User: How does this starting nanobody sit on its target, a ChrR-like cupin domain-containing protein from Pseudomonadota?

Target: MTKYVMKNEREFKDDSAVGHAIPRAVLYDGMGFQTSVVRMYKGQDLGMHRHDSWVQVFVLSGRLHCSIEDRECGPGDYYCVEPGDEHREIGLEDNTDILLIKALPNIQYQVEPQPV

Nanobody: QVQLQESGGGLVQAGGSLRLSCAVSGIIFRNAIFYWYRQAPGKQRELVAIIRRSGSPFYADSAKGRFTISRDNTKNTVYLQMDNLKPEDTAVYYCNAYDAKRGYWGQGTQVTVSS

Folding the sequences together gives this model.
């Protein structure tokens, strides 16, 4: 059965997965994966973290910095984070929207700051 | 062992300047990305600036126009020049590194700006 979520039908709700309120609109949830839109603001820091399953990111608008290979990603850019890869994303502009596709289940681990 | 050691903090009057340093060992400096964060009492830690491997910077809005991040690959040191300081800049400032595999934190240096 075909499912639609038009751009003006997205329902953004706060998601505290990384300890900060991050607006997220779920587009699809089932069949072993979830697709959502996540909205980042300028300077928003997703924190150093890793996943136990794959995550794919496609940038819809704005810009973000991904620590993996020191990349700036804008509209049309894509990357996939393999399970276990530590990384951090930082929003470089307000209204940075990303399409997030993740395998389920997908446990996210915050990497605690190491004391020195 | 990886070590990030911040220095250069202290007490300064509003309108003044400080230069923070982050001395780095135990990773390949030229291959790492560096960040400055700050945390005021009772607040969440917030990004101040990024300096990429190329030396290209990014600044949070609170820092833009007043702070300058830089790196010296020959001294394995990252700097944060802070000008026109305001009382709201009072915080512990932390250096953070990402070495293409892991993130590392320094212990922080206190900056206190009096009116």
């Amino acid at each position: 059965m075909t499912k639609y979520v038009m751009k003006n039908e997205r329902e953004f709700k706060d998601d505290s997965a990384v300890g900060h309120a991050i607006p997220r609109a779920v587009l699809y949830d089932g069949m072993g994966f979830q697709t959502s839109v996540v909205r980042m603001y300028k300077g928003q820091d997703l924190g150093m973290h890793r996943h136990d399953s794959w995550v794919q990111v496609f940038v819809l608008s704005g810009r973000l910095h991904c620590s993996i290979e020191d990349r700036e990603c804008g509209p049309g850019d894509y990357y996939c984070v393999e399970p276990g890869d530590e990384h951090r994303e930082i929003g470089l502009e307000d209204n940075t929207d990303i399409l997030l596709i993740k395998a389920l289940p997908n446990i996210q681990y915050q990497v605690e700051p190491q004391p020195v | 062992q990886v070590q990030l050691q911040e220095s250069g903090g202290g007490l300064v009057q509003a309108g003044g300047s400080l230069r923070l340093s982050c001395a780095v060992s135990g990773i390949i400096f030229r291959n790492a990305i560096f960040y400055w964060y700050r945390q005021a009492p009772g607040k969440q830690r917030e990004l101040v600036a990024i300096i990429r491997r190329s030396g290209s910077p990014f600044y949070a809005d609170s820092a833009k126009g007043r702070f300058t991040i830089s790196r010296d690959n020959t001294k394995n040191t990252v700097y944060l020049q802070m000008d026109n300081l305001k009382p709201e800049d009072t915080a512990v400032y932390y250096c953070n590194a990402y070495d293409a595999k892991r993130g590392y934190w320094g212990q922080g240096t206190q900056v206190t700006v009096s009116s």

Expert: All structures here, and every gain, loss or tie, are computed estimates rather than measurements. Numbering runs sequentially along each chain, not by an antibody scheme.

The nanobody uses both CDRs and framework. Its Y35, L47 and I50 gather around target I90, while CDR2 reaches target D70 and E72. CDR3 meets target M48 and E86, and framework R45 and W105 rest against target P113. This design is the first template, the best so far, against which a variant is judged.

User: What does Y35F/G103A do? Y35 in CDR1 lies against target R88 and I90, and the backbone of G103 in CDR3 hydrogen-bonds to target E86.

Expert: Computed binding drops sharply, and no reliable pose emerges. Losing the hydroxyl or crowding the glycine site could each be responsible.

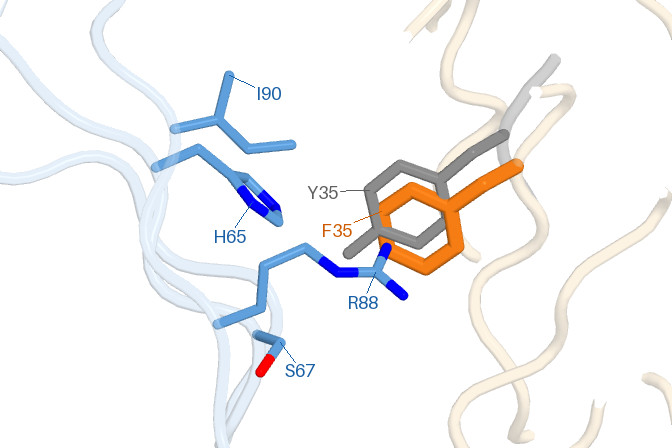
Y35F near target R88 and I90, with old side chains gray, new ones orange and target residues blue. These views use one predicted model apiece and draw its polar contacts as dashes; the description keeps to bonds found in a majority of the models.

User: And Y35N/Y98K/K101R? In CDR3, Y98 contacts target M48, S67 and E86, while K101 only grazes E86.

Expert: This variant is far inferior by the score, and its placement is uncertain. Removing two aromatic rings probably strips away too much contact surface.

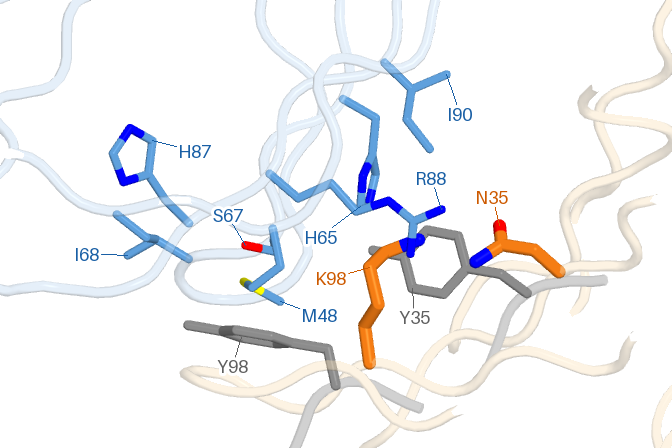
Y98K and Y35N among target M48, S67, R88 and I90.

User: What about Y35F/R52S? R52 in CDR2 touches target H65 and D70 and forms a salt bridge with E72.

Expert: The modelled interaction gets much weaker, with no dependable pose. Serine cannot make that bridge, but Y35F also recurs here, so the cause stays open.

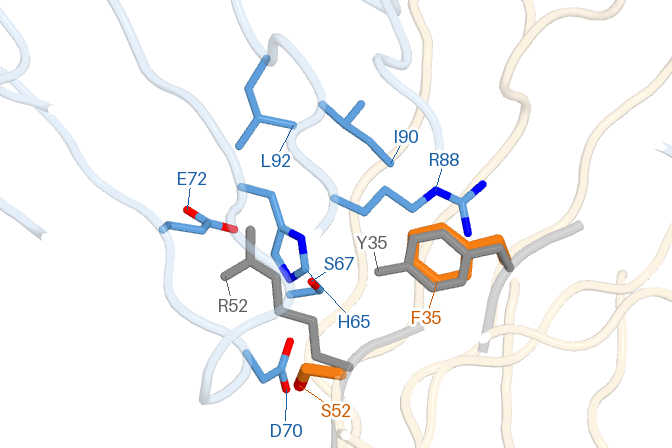
Y35F and R52S near target D70, E72, R88 and I90.

User: F34M/P57T changes a CDR1 and a CDR2 residue, neither in steady contact with the target. What happens?

Expert: Computed binding is essentially unchanged. Both new residues stay off the interface, which likely explains the tie, although target H65 trades its contact with R52 for ones with Y35 and I50.

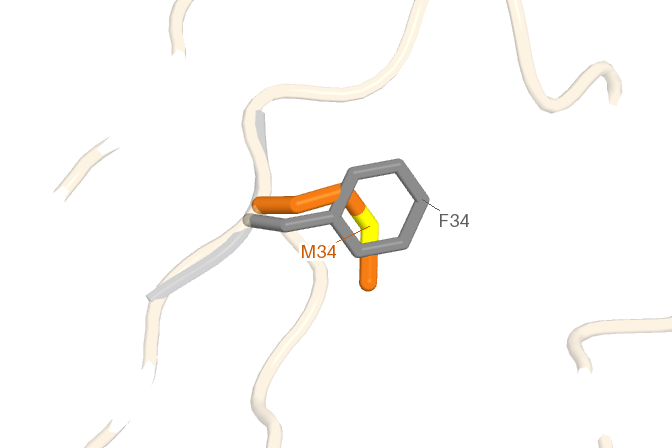
F34M, with no target residue near enough to draw.

User: How does I33F/G103L fare? I33 in CDR1 nestles against target H65, S67 and D70.

Expert: It is predicted to destabilize the complex severely, leaving no trustworthy arrangement. Both mutations add bulk, perhaps where there is little room.

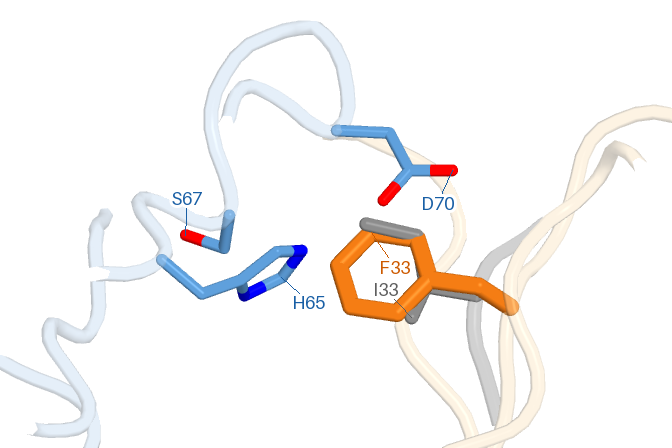
I33F beside target H65, S67 and D70.

User: And I33T/K101V/R102K? Like K101, R102 in CDR3 just brushes target E86.

Expert: The modelled interaction gets weaker. T33 hydrogen-bonds to target D70 but gives up H65 and S67, and I50 loses target I90. V101 and K102 remain marginal. The new polar bond may not repay the lost packing.

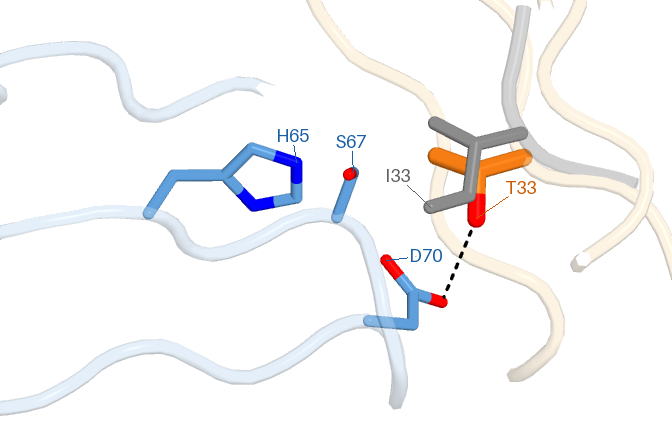
I33T near target H65, S67 and D70.

User: What of Y35D/R53I? Y35 leans on target R88 and I90, and R53 in CDR2 touches target D70, hydrogen-bonding to it through the backbone.

Expert: Computed binding goes up, and this becomes the template. D35 forms a salt bridge with target R88, which framework Y37 no longer contacts. I53 keeps the backbone bond, which needs no particular side chain, and R45 gains a bridge to target E112. Charge pairing with R88 plausibly helps, but neither mutation is isolated.

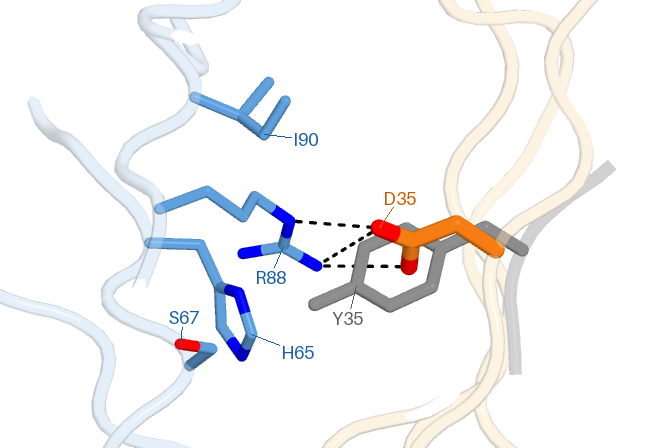
Y35D near target R88 and I90.

User: On that template, what does I33L/A97T/Y98N do? I33 touches target S67 and D70, A97 in CDR3 skims M48, and Y98 now lies against M48, S67, H87 and R88.

Expert: It is far inferior by the score and finds no convincing pose. Asparagine probably cannot cover the patch that tyrosine does, though the other mutations may contribute.

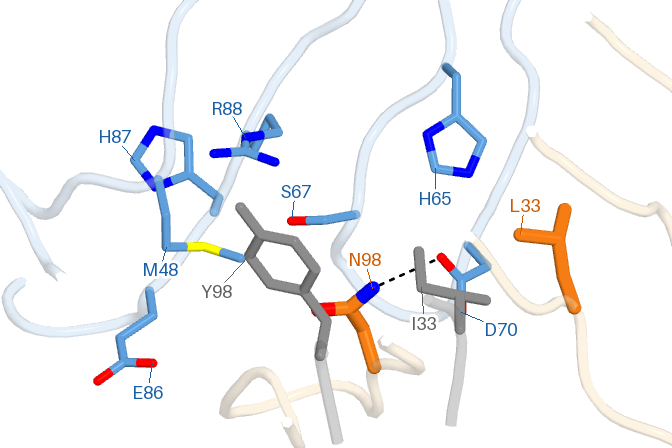
Y98N and I33L near target M48, S67, D70 and H87.

User: And F58Y/A100I/G103D? F58 in CDR2 rests on target K42, G43 and L92, A100 in CDR3 hardly reaches I68, and G103 still bonds to E86.

Expert: Computed binding falls steeply, and the pose is unresolved. Aspartate beside target E86 could be repelled, although every replacement of G103 so far accompanies a large loss, whatever its charge.

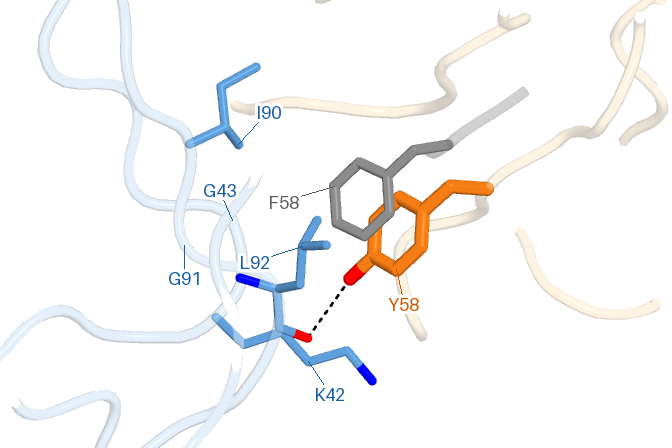
F58Y near target K42, G43 and L92.

User: What about I53V/N96S/Y98K? I53 bonds to target D70, while N96 in CDR3 and Y98 both contact target M48.

Expert: The modelled interaction becomes far weaker, with no secure placement. Lysine at 98 is again a suspect, since it puts a positive charge near target R88 and offers M48 less nonpolar surface.

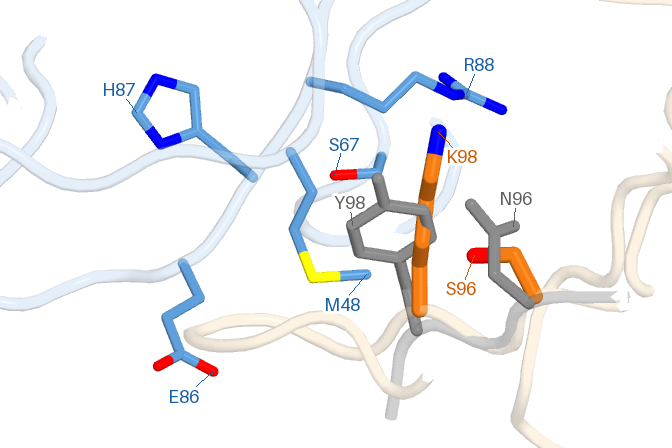
Y98K and N96S near target M48 and R88, with the variant overlaid on the earlier design's pose.

User: How about R52H/G103A? R52 now bridges to both target D70 and E72 and hydrogen-bonds to H65, and G103 holds E86.

Expert: The pair is predicted to destabilize the complex greatly, and no clear pose results. Histidine lacks arginine's reach and dependable charge, but the loss of glycine could matter as much.

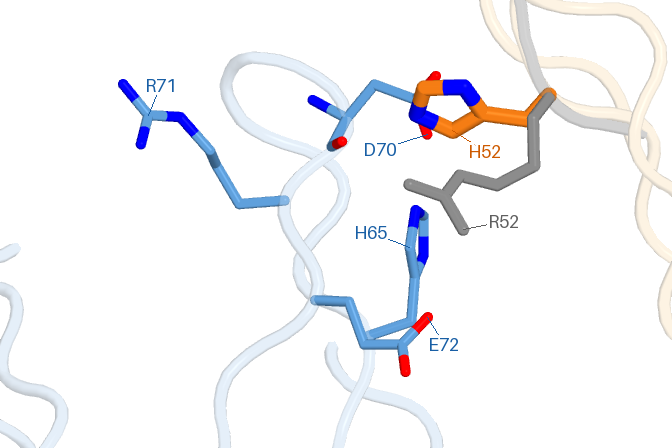
R52H near target H65, D70 and E72, with the variant overlaid on the earlier design's pose.

User: What happens with I50F/S54D/S56G, all in CDR2? I50 touches target I90, and neither serine has a lasting contact.

Expert: It is superior by the score and takes over as the template. F50 spans target H65, I90 and L92, while D54 and G56 stay clear of the target and framework Q44 loses its bond to target H20. The ring probably fills this largely hydrophobic patch better, though the other two mutations could affect loop shape.

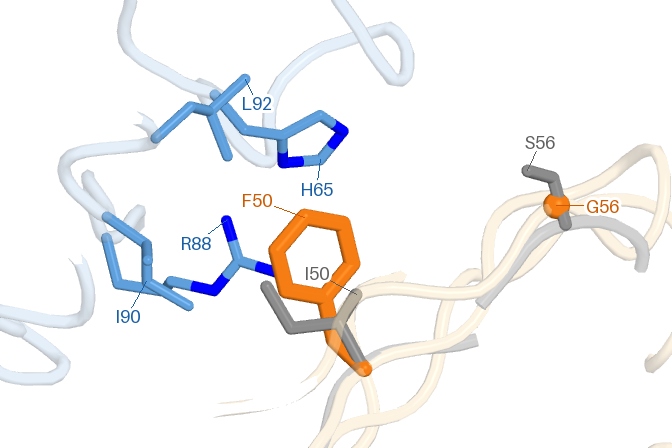
I50F and S56G, with target H65, I90 and L92.

User: And D35Y/F50I/R52T? That replaces the residues pairing with target R88, covering I90 and bridging to D70 and E72.

Expert: Computed binding goes down a long way. Y35 touches R88 without a salt bridge, I50 retains only I90, and T52 merely rests on D70. K101 also loses a bridge to target D85. The losses probably add up.

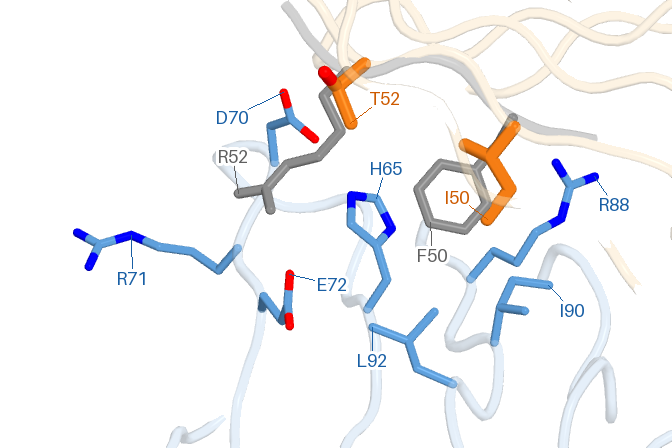
R52T and F50I near target H65, D70, E72 and I90.

User: What does R52S/Y98I do? R52 holds target D70 and E72, and Y98 covers target M48, S67, H87 and R88.

Expert: The modelled interaction stays about level. S52 scarcely reaches D70, I98 keeps M48 and S67, and F58 picks up target I90. A hydrophobic residue may suffice at 98, but the contacts do not explain why losing the salt bridges is tolerated. R52 is evidently dispensable in this combination.

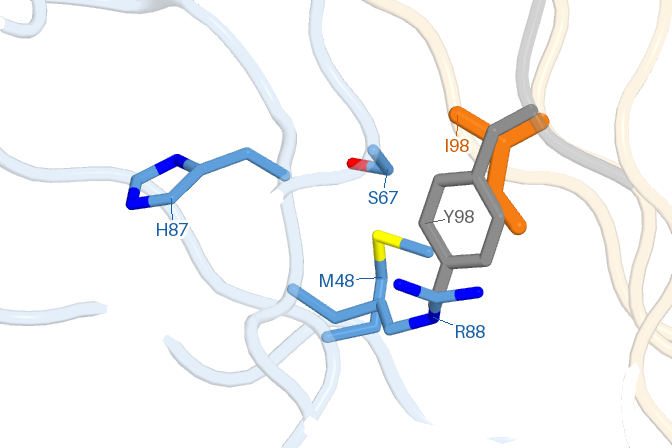
Y98I near target M48, S67, H87 and R88.

User: And D35Y/I53K/R102K? D35 pairs with target R88, I53 bonds to D70, and R102 lightly touches E86.

Expert: The score is about even, so the template stays. Y35 lies on R88 and I90, Y37 and N96 regain hydrogen bonds to R88, K53 keeps the backbone bond, and K102 bridges to E86. These may offset the lost D35 bridge, suggesting that R88 can be satisfied in more than one way.

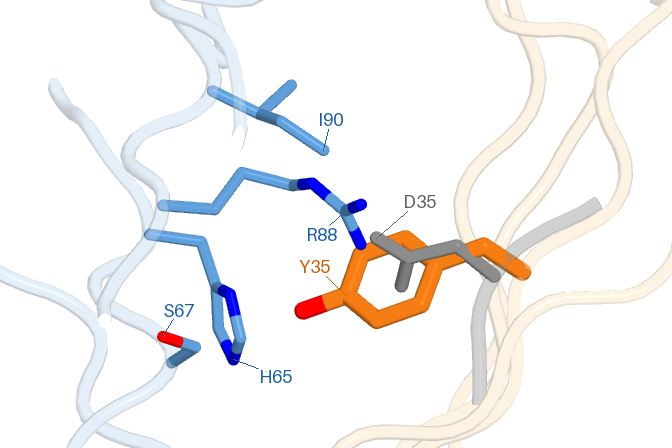
D35Y near target R88 and I90.

User: What about P57T/D99W? Neither P57 nor D99, in CDR3, contacts the target consistently.

Expert: It is predicted to stabilize the complex and becomes the template. Neither new residue makes a steady contact either. Elsewhere, F58 gains target I90, D61 packs against K42 and Y98 reaches I68, while a few other contacts disappear. The effect may be indirect, through loop shape, and the contacts do not settle it.

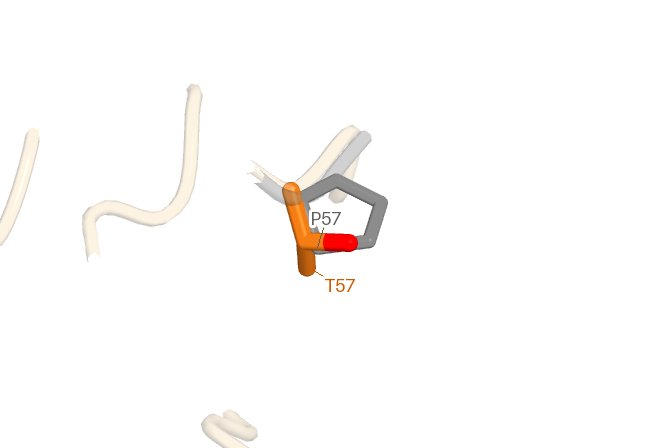
P57T, with no target residue within drawing range.

User: Which design is best overall?

Expert: That last variant, which carries Y35D/I50F/R53I/S54D/S56G/P57T/D99W. It is far superior to the start by the score, and its interface is modelled with confidence.

Final design: QVQLQESGGGLVQAGGSLRLSCAVSGIIFRNAIFDWYRQAPGKQRELVAFIRIDGGTFYADSAKGRFTISRDNTKNTVYLQMDNLKPEDTAVYYCNAYWAKRGYWGQGTQVTVSS

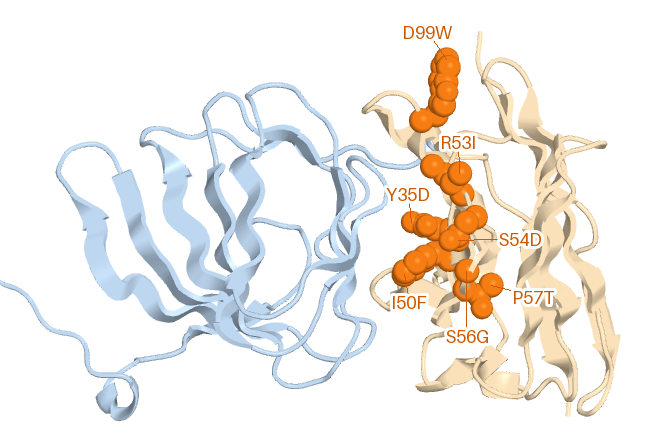
The final complex, with the target pale blue, the nanobody pale orange and mutated side chains as orange spheres.

User: So what does this target want from a binder?

Expert: The predictions favor hydrophobic cover for target I90 and L92, from F50 and F58 with help from L47. They favor a large nonpolar or aromatic residue at 98 against target M48 and S67, and isoleucine at 33. Target R88 suits aspartate at 35, or tyrosine supported by neighboring hydrogen bonds.

Binder R52, K101, R102 and R45 complement the acidic target residues D70, E72, D85, E86 and E112, although R52 can be lost in at least one setting. Binder D61 pairs with target K42, and W105 covers target P113. Position 53 reaches D70 through its backbone and accepts varied side chains.

The predictions argue against replacing G103 or I33, putting lysine or asparagine at 98, or putting phenylalanine or asparagine at 35. Each of those mutations appears only alongside others, so these cautions are inferences from recurring patterns.